Side-chain requirements of a minibinder against a DUF892 family protein

A lone leucine lies among the aspartates and glutamates of a largely helical surface on the target, a DUF892 family protein from Alphaproteobacteria. A 75-residue minibinder is varied against this site, and each variant is compared with the template, meaning the best design up to that point. All structures and binding effects described here are computed, and none is measured.

The target sequence is MATKSSETKTLEDLLEHGLKDMYYAENKIVKSLEKMVKAAEDEDLKAALEEHRGETEGQIATLEKAFEALGKKAQGEKCDAMDGILKEGDQLLADFKGSPAGDAAIIFSAQAVEHYEIARYGSLRNYAELLGEDEVAEMMQQILDQEGAADEKLTDLADGGINDAAAEGMEEDDEEDDGA

The starting binder sequence is SRRIRRLIRRAQNKIRKAKAKLAAAKRAYAENPDGAPQYRRALERKIDTLEWKLKFLNRLLAKLRARLRRRLRRR

Co-folded model of the target and the binder:
Amino acid sequence: MATKSSETKTLEDLLEHGLKDMYYAENKIVKSLEKMVKAAEDEDLKAALEEHRGETEGQIATLEKAFEALGKKAQGEKCDAMDGILKEGDQLLADFKGSPAGDAAIIFSAQAVEHYEIARYGSLRNYAELLGEDEVAEMMQQILDQEGAADEKLTDLADGGINDAAAEGMEEDDEEDDGA
Amino acid sequence: SRRIRRLIRRAQNKIRKAKAKLAAAKRAYAENPDGAPQYRRALERKIDTLEWKLKFLNRLLAKLRARLRRRLRRR
Repeated sequence: MATKSSETKTLEDLLEHGLKDMYYAENKIVKSLEKMVKAAEDEDLKAALEEHRGETEGQIATLEKAFEALGKKAQGEKCDAMDGILKEGDQLLADFKGSPAGDAAIIFSAQAVEHYEIARYGSLRNYAELLGEDEVAEMMQQILDQEGAADEKLTDLADGGINDAAAEGMEEDDEEDDGA
Repeated sequence: SRRIRRLIRRAQNKIRKAKAKLAAAKRAYAENPDGAPQYRRALERKIDTLEWKLKFLNRLLAKLRARLRRRLRRR
């Protein structure tokens, strides 16, 4: 007789699932950030990506501490969504490398990653709070704040010059200044 | 050019808004020396992000103004 296989899934199960999902994702994101740093041409973009790569390594360690606080072994679970985002990011990186839009394509992909993380860590913080896991909730808030700041920096880089430079790579004559 | 002037105005507006937000965050931080550690850390991160933003925008503005000056000299 087969062992009865399932219990009703709970918020605790969802919190654990999400932590495993993000542990997998962060370990892949670190590697993708290394590739983006190497491909980036704008110096401010390169520096922002390198800083965030370091933050991401710290987030992996923070997730390990979150597992310890729950009495669980740190382990990843395949994240299909992040795999898809990063696969598309790798394709765009290769396709746009060296082009006028190369840095814009990096930001395009990087912000998709950041917003996935923002959504997940926001949920995990709330679940941890509701479950009385205050230490885990604080860890999730710390990561969430870092992801938000990284996303804001990427937006400022895109708006402040990178996307404009990409558009100028396709430029038309600008006759507005001549009065001709 | 019309585009360069638009970018200058956009950067100027973002600088003005960021300066106001930075001043407010610094006031909140100074006025709550005994506040909750999470709240104080959030303010520190906000201040750091706004200071980075202002440094970046001021460099961008200087570059845009230099581009505009070069175009006006060619007349």

Binding is first examined for K53R+L60Y, and the prediction is a gain over the starting design. That design has no reliable pose, whereas the variant docks through its second helix. Binder R53 forms salt bridges with target E152 and D156, while binder Y60 lies over target G160 and G161 and hydrogen bonds to D164. Glycines plausibly leave room for a flat ring, although neither mutation can be credited alone. The variant becomes the template.

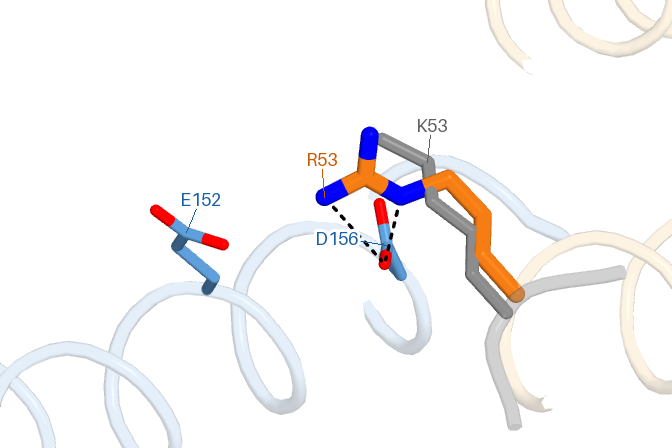
K53R is shown with the old side chain in gray, the new one in orange, and target E152 and D156 in blue. In every panel, a dashed line is a polar contact in that particular model; the text counts only contacts that most of the models share.

If R59V is made, the binder is expected to bind far worse. Binder R59, on helix 2, forms a salt bridge with target D44, and with valine no dependable pose is found. A short, uncharged side chain presumably cannot replace that pairing, and the arginine stays.

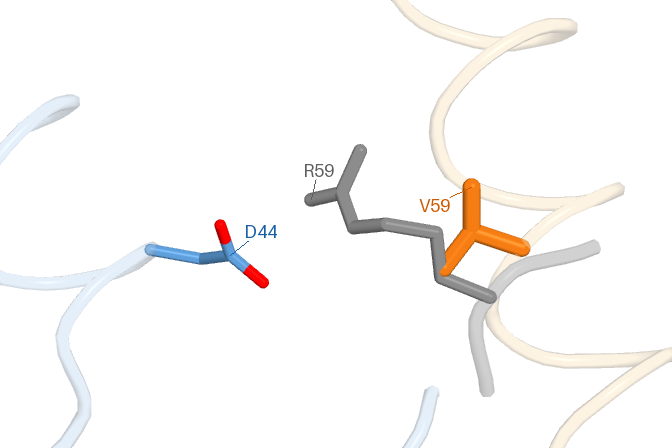
R59V is shown beside target D44.

Applied to the template, K14M+F56I is predicted to benefit binding. On helix 1, M14 rests against target D159, where the lysine made a salt bridge and a backbone hydrogen bond. On helix 2, I56 covers target D44, L157 and G160, as the phenylalanine did. Binder W52 gains a hydrogen bond to the backbone of target K153 and binder R67 a salt bridge to target D164, while binder R53 loses target E152. The smaller residue at 56 may let the helix seat better, but the mutations are not separated. Both are carried forward.

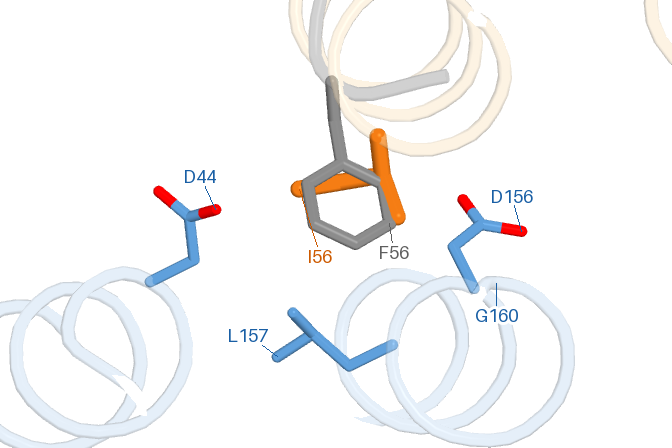
F56I is shown among target D44, D156, L157 and G160.

For R53F+R74T, predicted affinity goes down. Binder F53 still touches target D156 but cannot form the arginine's salt bridge, and as the pose shifts, binder W52 loses its hydrogen bond to target K153. Position 74 has no lasting contact in either form, so the charge lost at 53 is the likelier cause. Neither mutation is kept.

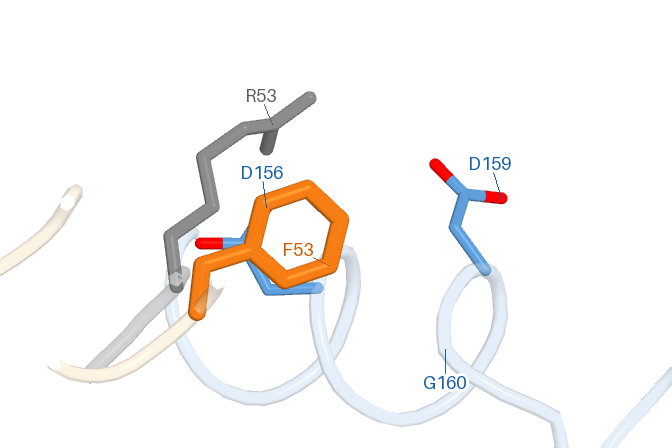
R53F is shown near target D156, D159 and G160.

When S1R is examined, the computed result is near parity with the template. Neither serine nor arginine at the binder's N-terminus holds a contact, suggesting that extra positive charge does little without a steady partner. The template is unchanged.

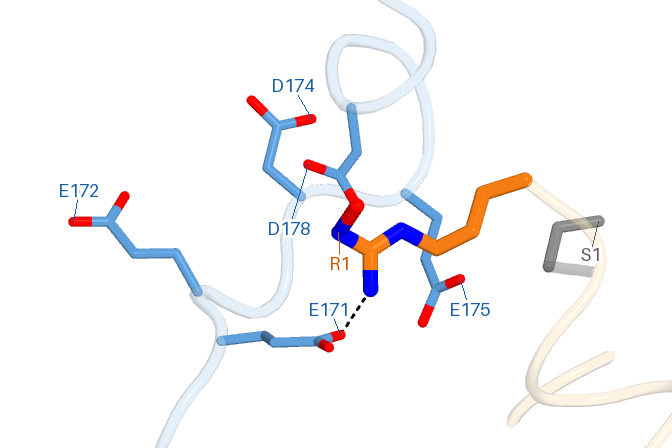
S1R is shown with the old binder overlaid on the new pose, near target E171, E172, D174, E175 and D178.

With W52H, the binder is predicted to bind far less well. The tryptophan, midway along helix 2, spreads across target D44, A48, K153, D156 and L157 and hydrogen bonds to the K153 backbone. The histidine variant cannot be placed with confidence, which leaves no new contacts to show why it fares so poorly. It is set aside.

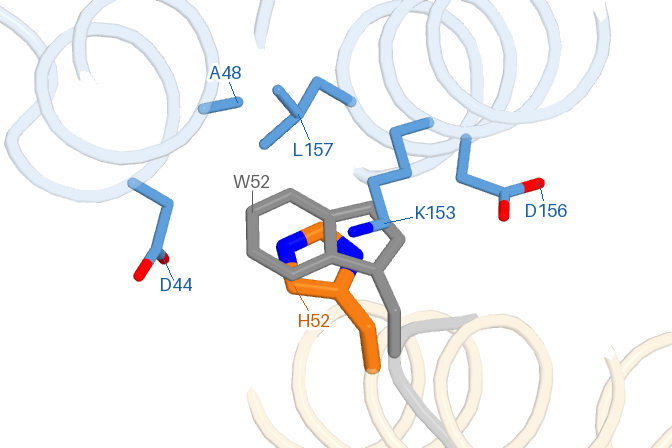
W52H is shown among target D44, A48, K153, D156 and L157.

The combination T49I+I56N+R67N is predicted to be severely detrimental to binding. In the template, binder T49 touches target E152, binder I56 covers target L157 and its neighbours, and binder R67 pairs with target D164 and E168. The variant has no convincing pose and is dropped. Polarity at 56 and lost charge at 67 are both plausible causes, and a contribution from 49 cannot be excluded.

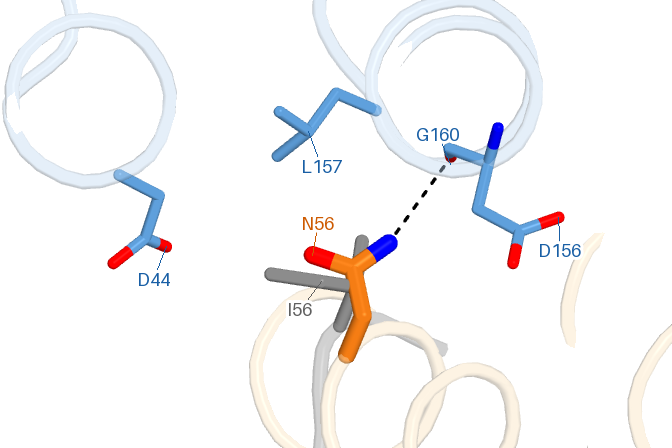
I56N is shown with target D44, D156, L157 and G160.

Modelled affinity falls steeply for L7Y+R53N. Binder L7, on helix 1, only grazes target D164, while binder R53 forms a salt bridge with target D156. After mutation the binder has no reliable placement. Asparagine lacks the reach and charge of arginine, and tyrosine may crowd the edge of the interface, but their shares are unknown. The template stands.

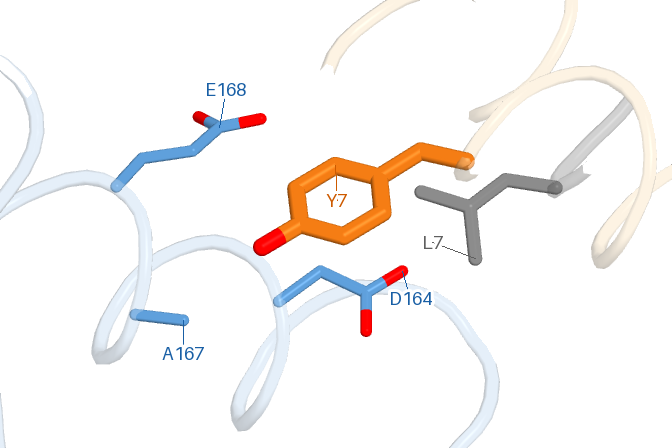
L7Y is shown near target D164, A167 and E168.

Binding is examined for R71E, and the prediction is roughly level with the template. This position, late in helix 2, has no persistent target contact with either residue, which probably explains why a charge reversal is tolerated. The mutation is not adopted.

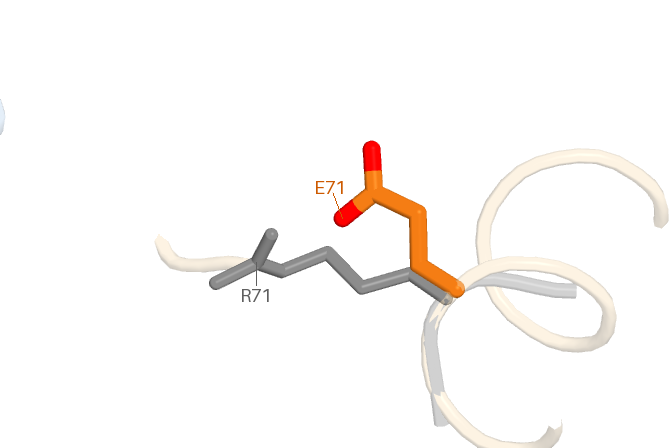
R71E is shown with the old binder overlaid on the new pose and no target residue close enough to draw.

If W52D+R71N is made, the binder is expected to bind about equally well. Binder D52 merely brushes target D156, giving up the broad tryptophan contact, and position 71 remains unengaged. The pose shifts, so that binder I56 leaves target D44 and L157, binder R53 gains a salt bridge to target D159, and binder R10 switches from target D159 to D164. These pairings may compensate, although the contacts do not explain why aspartate is tolerated here when histidine is not. The template is retained.

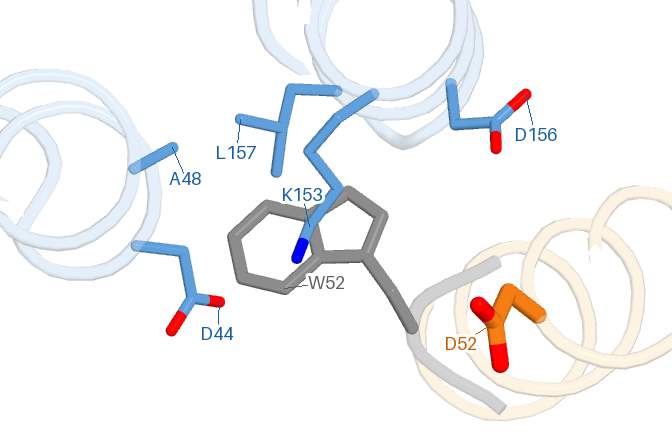
W52D is shown among target D44, A48, K153, D156 and L157.

Applied together, D48Y+R67Y+R74Y are predicted to harm binding. On helix 2, Y48 hydrogen bonds to target E51 and K153, replacing the aspartate's salt bridge to K153. Binder Y67 loses the arginine's pairing with target D164 and E168, position 74 stays out of contact, and the pose moves. Neutral rings appear to substitute poorly for these ion pairs, and none of the mutations is kept.

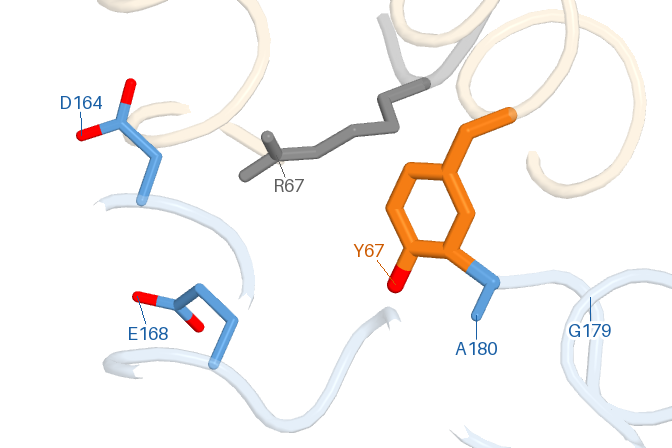
R67Y is shown near target D164, E168, G179 and A180.

For W52F, predicted affinity goes up. Phenylalanine keeps the packing against target K153, D156 and L157, while giving up D44, A48 and the backbone hydrogen bond. Binder R53 regains its salt bridge to target E152, and binder R10 loses its own to target D159. A compact nonpolar ring may suit the leucine and the aliphatic stem of the lysine better than the bulkier indole or the polar imidazole. F52 enters the template.

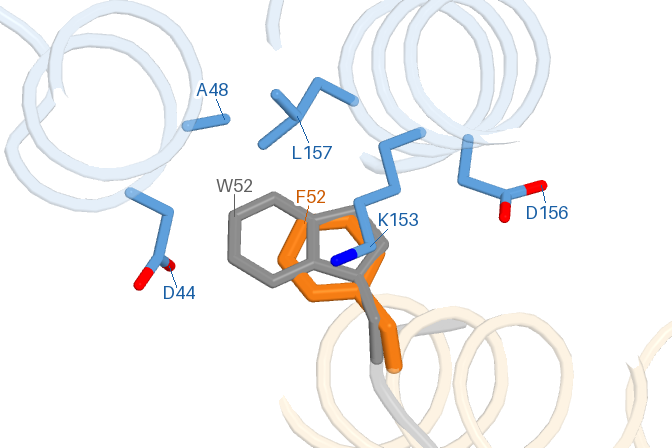
W52F is shown among target D44, A48, K153, D156 and L157.

Examination of R70Q gives computed binding on a par with the template. Binder R70, late in helix 2, touches target D173 and pairs with D174, whereas glutamine holds neither. These residues belong to the target's acidic tail, whose likely mobility may make such contacts worth little. R70 remains.

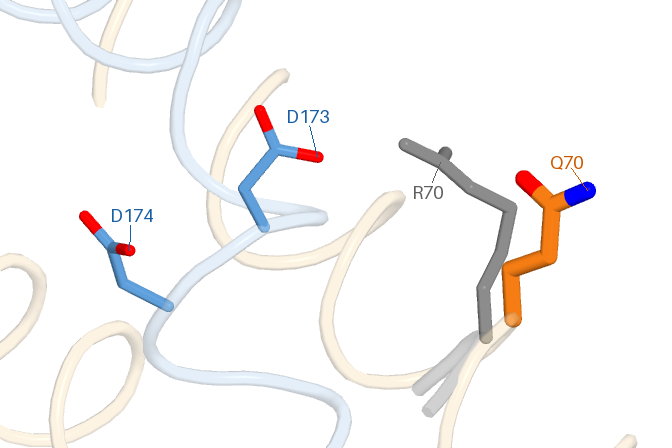
R70Q is shown beside target D173 and D174.

With R41M+T49L, the binder is expected to bind better. Both positions lie on helix 2. Binder T49 now touches only target A149, and leucine extends that packing to E152 and K153, while binder M41 gives up a salt bridge to target E138. Nearby, binder R45 gains a salt bridge to target D145 and binder D48 loses its own to target K153. Better nonpolar coverage around the small alanine may outweigh the losses, though neither mutation is tested alone. Both are carried forward.

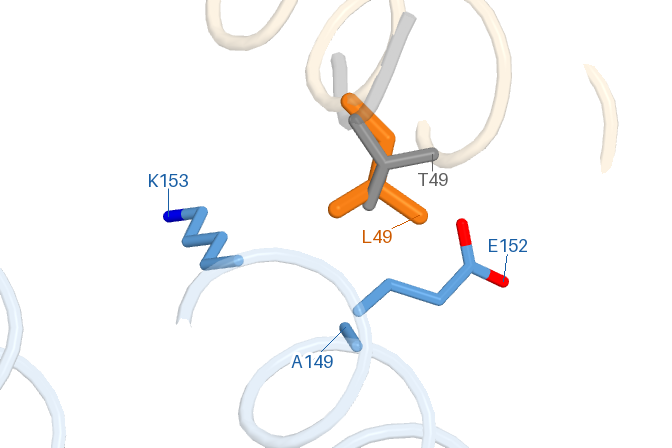
T49L is shown against target A149, E152 and K153.

The pair I56L+R67I is predicted to be strongly detrimental to binding. Binder L56 keeps target D44 and L157 but touches D156 in place of G160, and binder I67 loses the salt bridges to target D164 and E168. In the shifted pose, binder F52 also leaves target D156. The lost charge, the altered branching at 56, or both could be responsible. The variant is discarded.

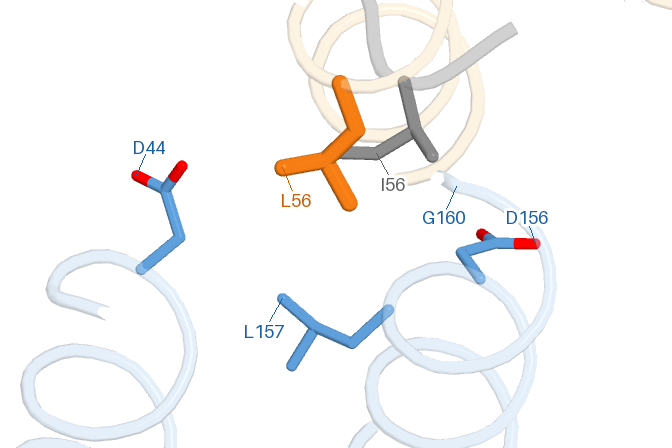
I56L is shown with target D44, D156, L157 and G160.

Computed affinity rises with L49V+R59K+R69A. Binder V49 keeps target A149 and E152 but releases K153, which pairs again with binder D48, although that aspartate now lies close to the like-charged target E51. Binder K59 preserves the salt bridge to target D44, and position 69 has no stable contact before or after. Elsewhere, binder Q38 gains packing against target E138, and binder R3 loses salt bridges to target D164 and E168. These mixed changes do not clearly explain the gain. All three mutations join the template.

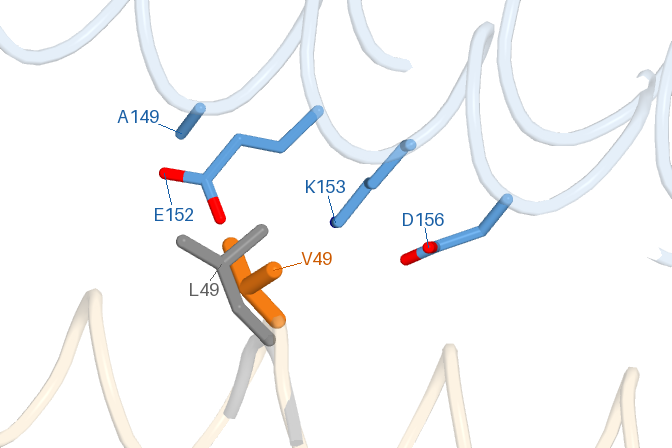
L49V is shown near target A149, E152, K153 and D156.

Binding is examined for F52G+L57M, and the prediction is a large loss. Glycine removes the ring's contacts with target K153, D156 and L157. Binder M57 reaches target D156, D159 and G160, where the leucine only skimmed G160, but the pose shifts, separating binder K55 from target D44 and binder Q38 from target E138. Since aspartate at 52 is tolerated in an earlier template, the tendency of glycine to destabilize helices, or displacement by M57, may matter alongside the missing ring. The template is kept.

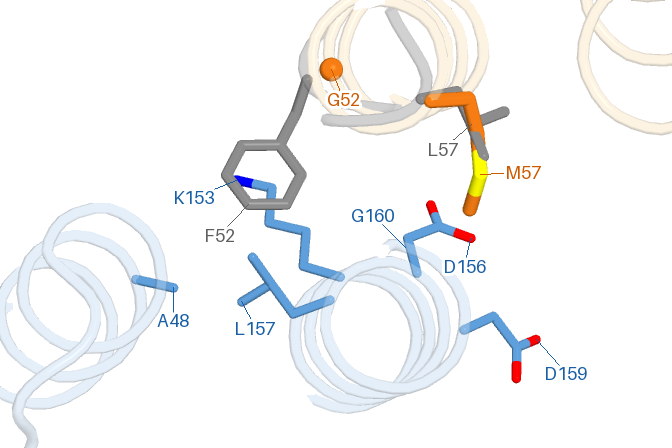
F52G+L57M is shown with target A48, K153, D156, L157, D159 and G160.

If R3E+I56Q+Y60V is made, the binder is predicted to bind much worse. Binder R3, on helix 1, has no steady partner in this template, but I56 and Y60 together cover target D44, L157, G160, G161 and D164. The variant yields no trustworthy pose. A polar residue at 56 and loss of the tyrosine ring and hydroxyl probably undermine this patch, and E3 may add repulsion from the acidic surface. The mutations are not retained.

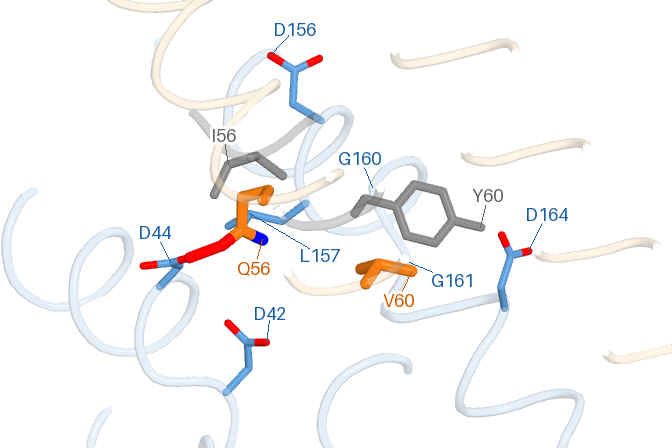
I56Q+Y60V is shown with target D44, L157, G160, G161 and D164 among the residues drawn.

The best design overall is the template formed by L49V+R59K+R69A. It differs from the start by K14M+R41M+T49V+W52F+K53R+F56I+R59K+L60Y+R69A, has a confidently modelled interface, and is predicted to bind far better.

Its sequence is SRRIRRLIRRAQNMIRKAKAKLAAAKRAYAENPDGAPQYRMALERKIDVLEFRLKILNKYLAKLRARLARRLRRR

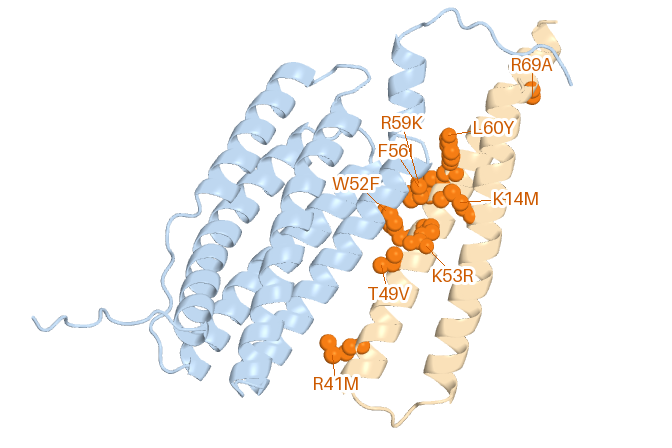
The final complex is shown with the target in pale blue, the binder in pale orange, and side chains that differ from the start as orange spheres.

The predictions favor a binder that presents a nonpolar stripe along helix 2. Binder V49 lies on target A149 and E152, binder F52 and I56 meet over target L157, and binder Y60 covers target G160 and G161 while hydrogen bonding to D164. Phenylalanine is the best residue tried at 52, and the only improvement isolated by a single mutation. The preferences for an aliphatic residue at 49, isoleucine at 56 and tyrosine at 60 are inferred from combined mutations.

Around that stripe, the predictions favor long, positive side chains with definite partners: arginine at 53 for target E152 and D156, lysine or arginine at 59 for target D44, and arginine at 67 for target D164 and E168. Binder R45, D48 and K55 add salt bridges to target D145, K153 and D44, respectively. Variants that remove the charge at 53, 59 or 67, place an amide or leucine at 56, put histidine or glycine at 52, or shorten 60 to valine all lose predicted affinity, often in company with other mutations. Charge at binder positions 1, 70 and 71 makes little computed difference, so positive residues appear most useful where they meet the acidic side chains bordering the nonpolar patch.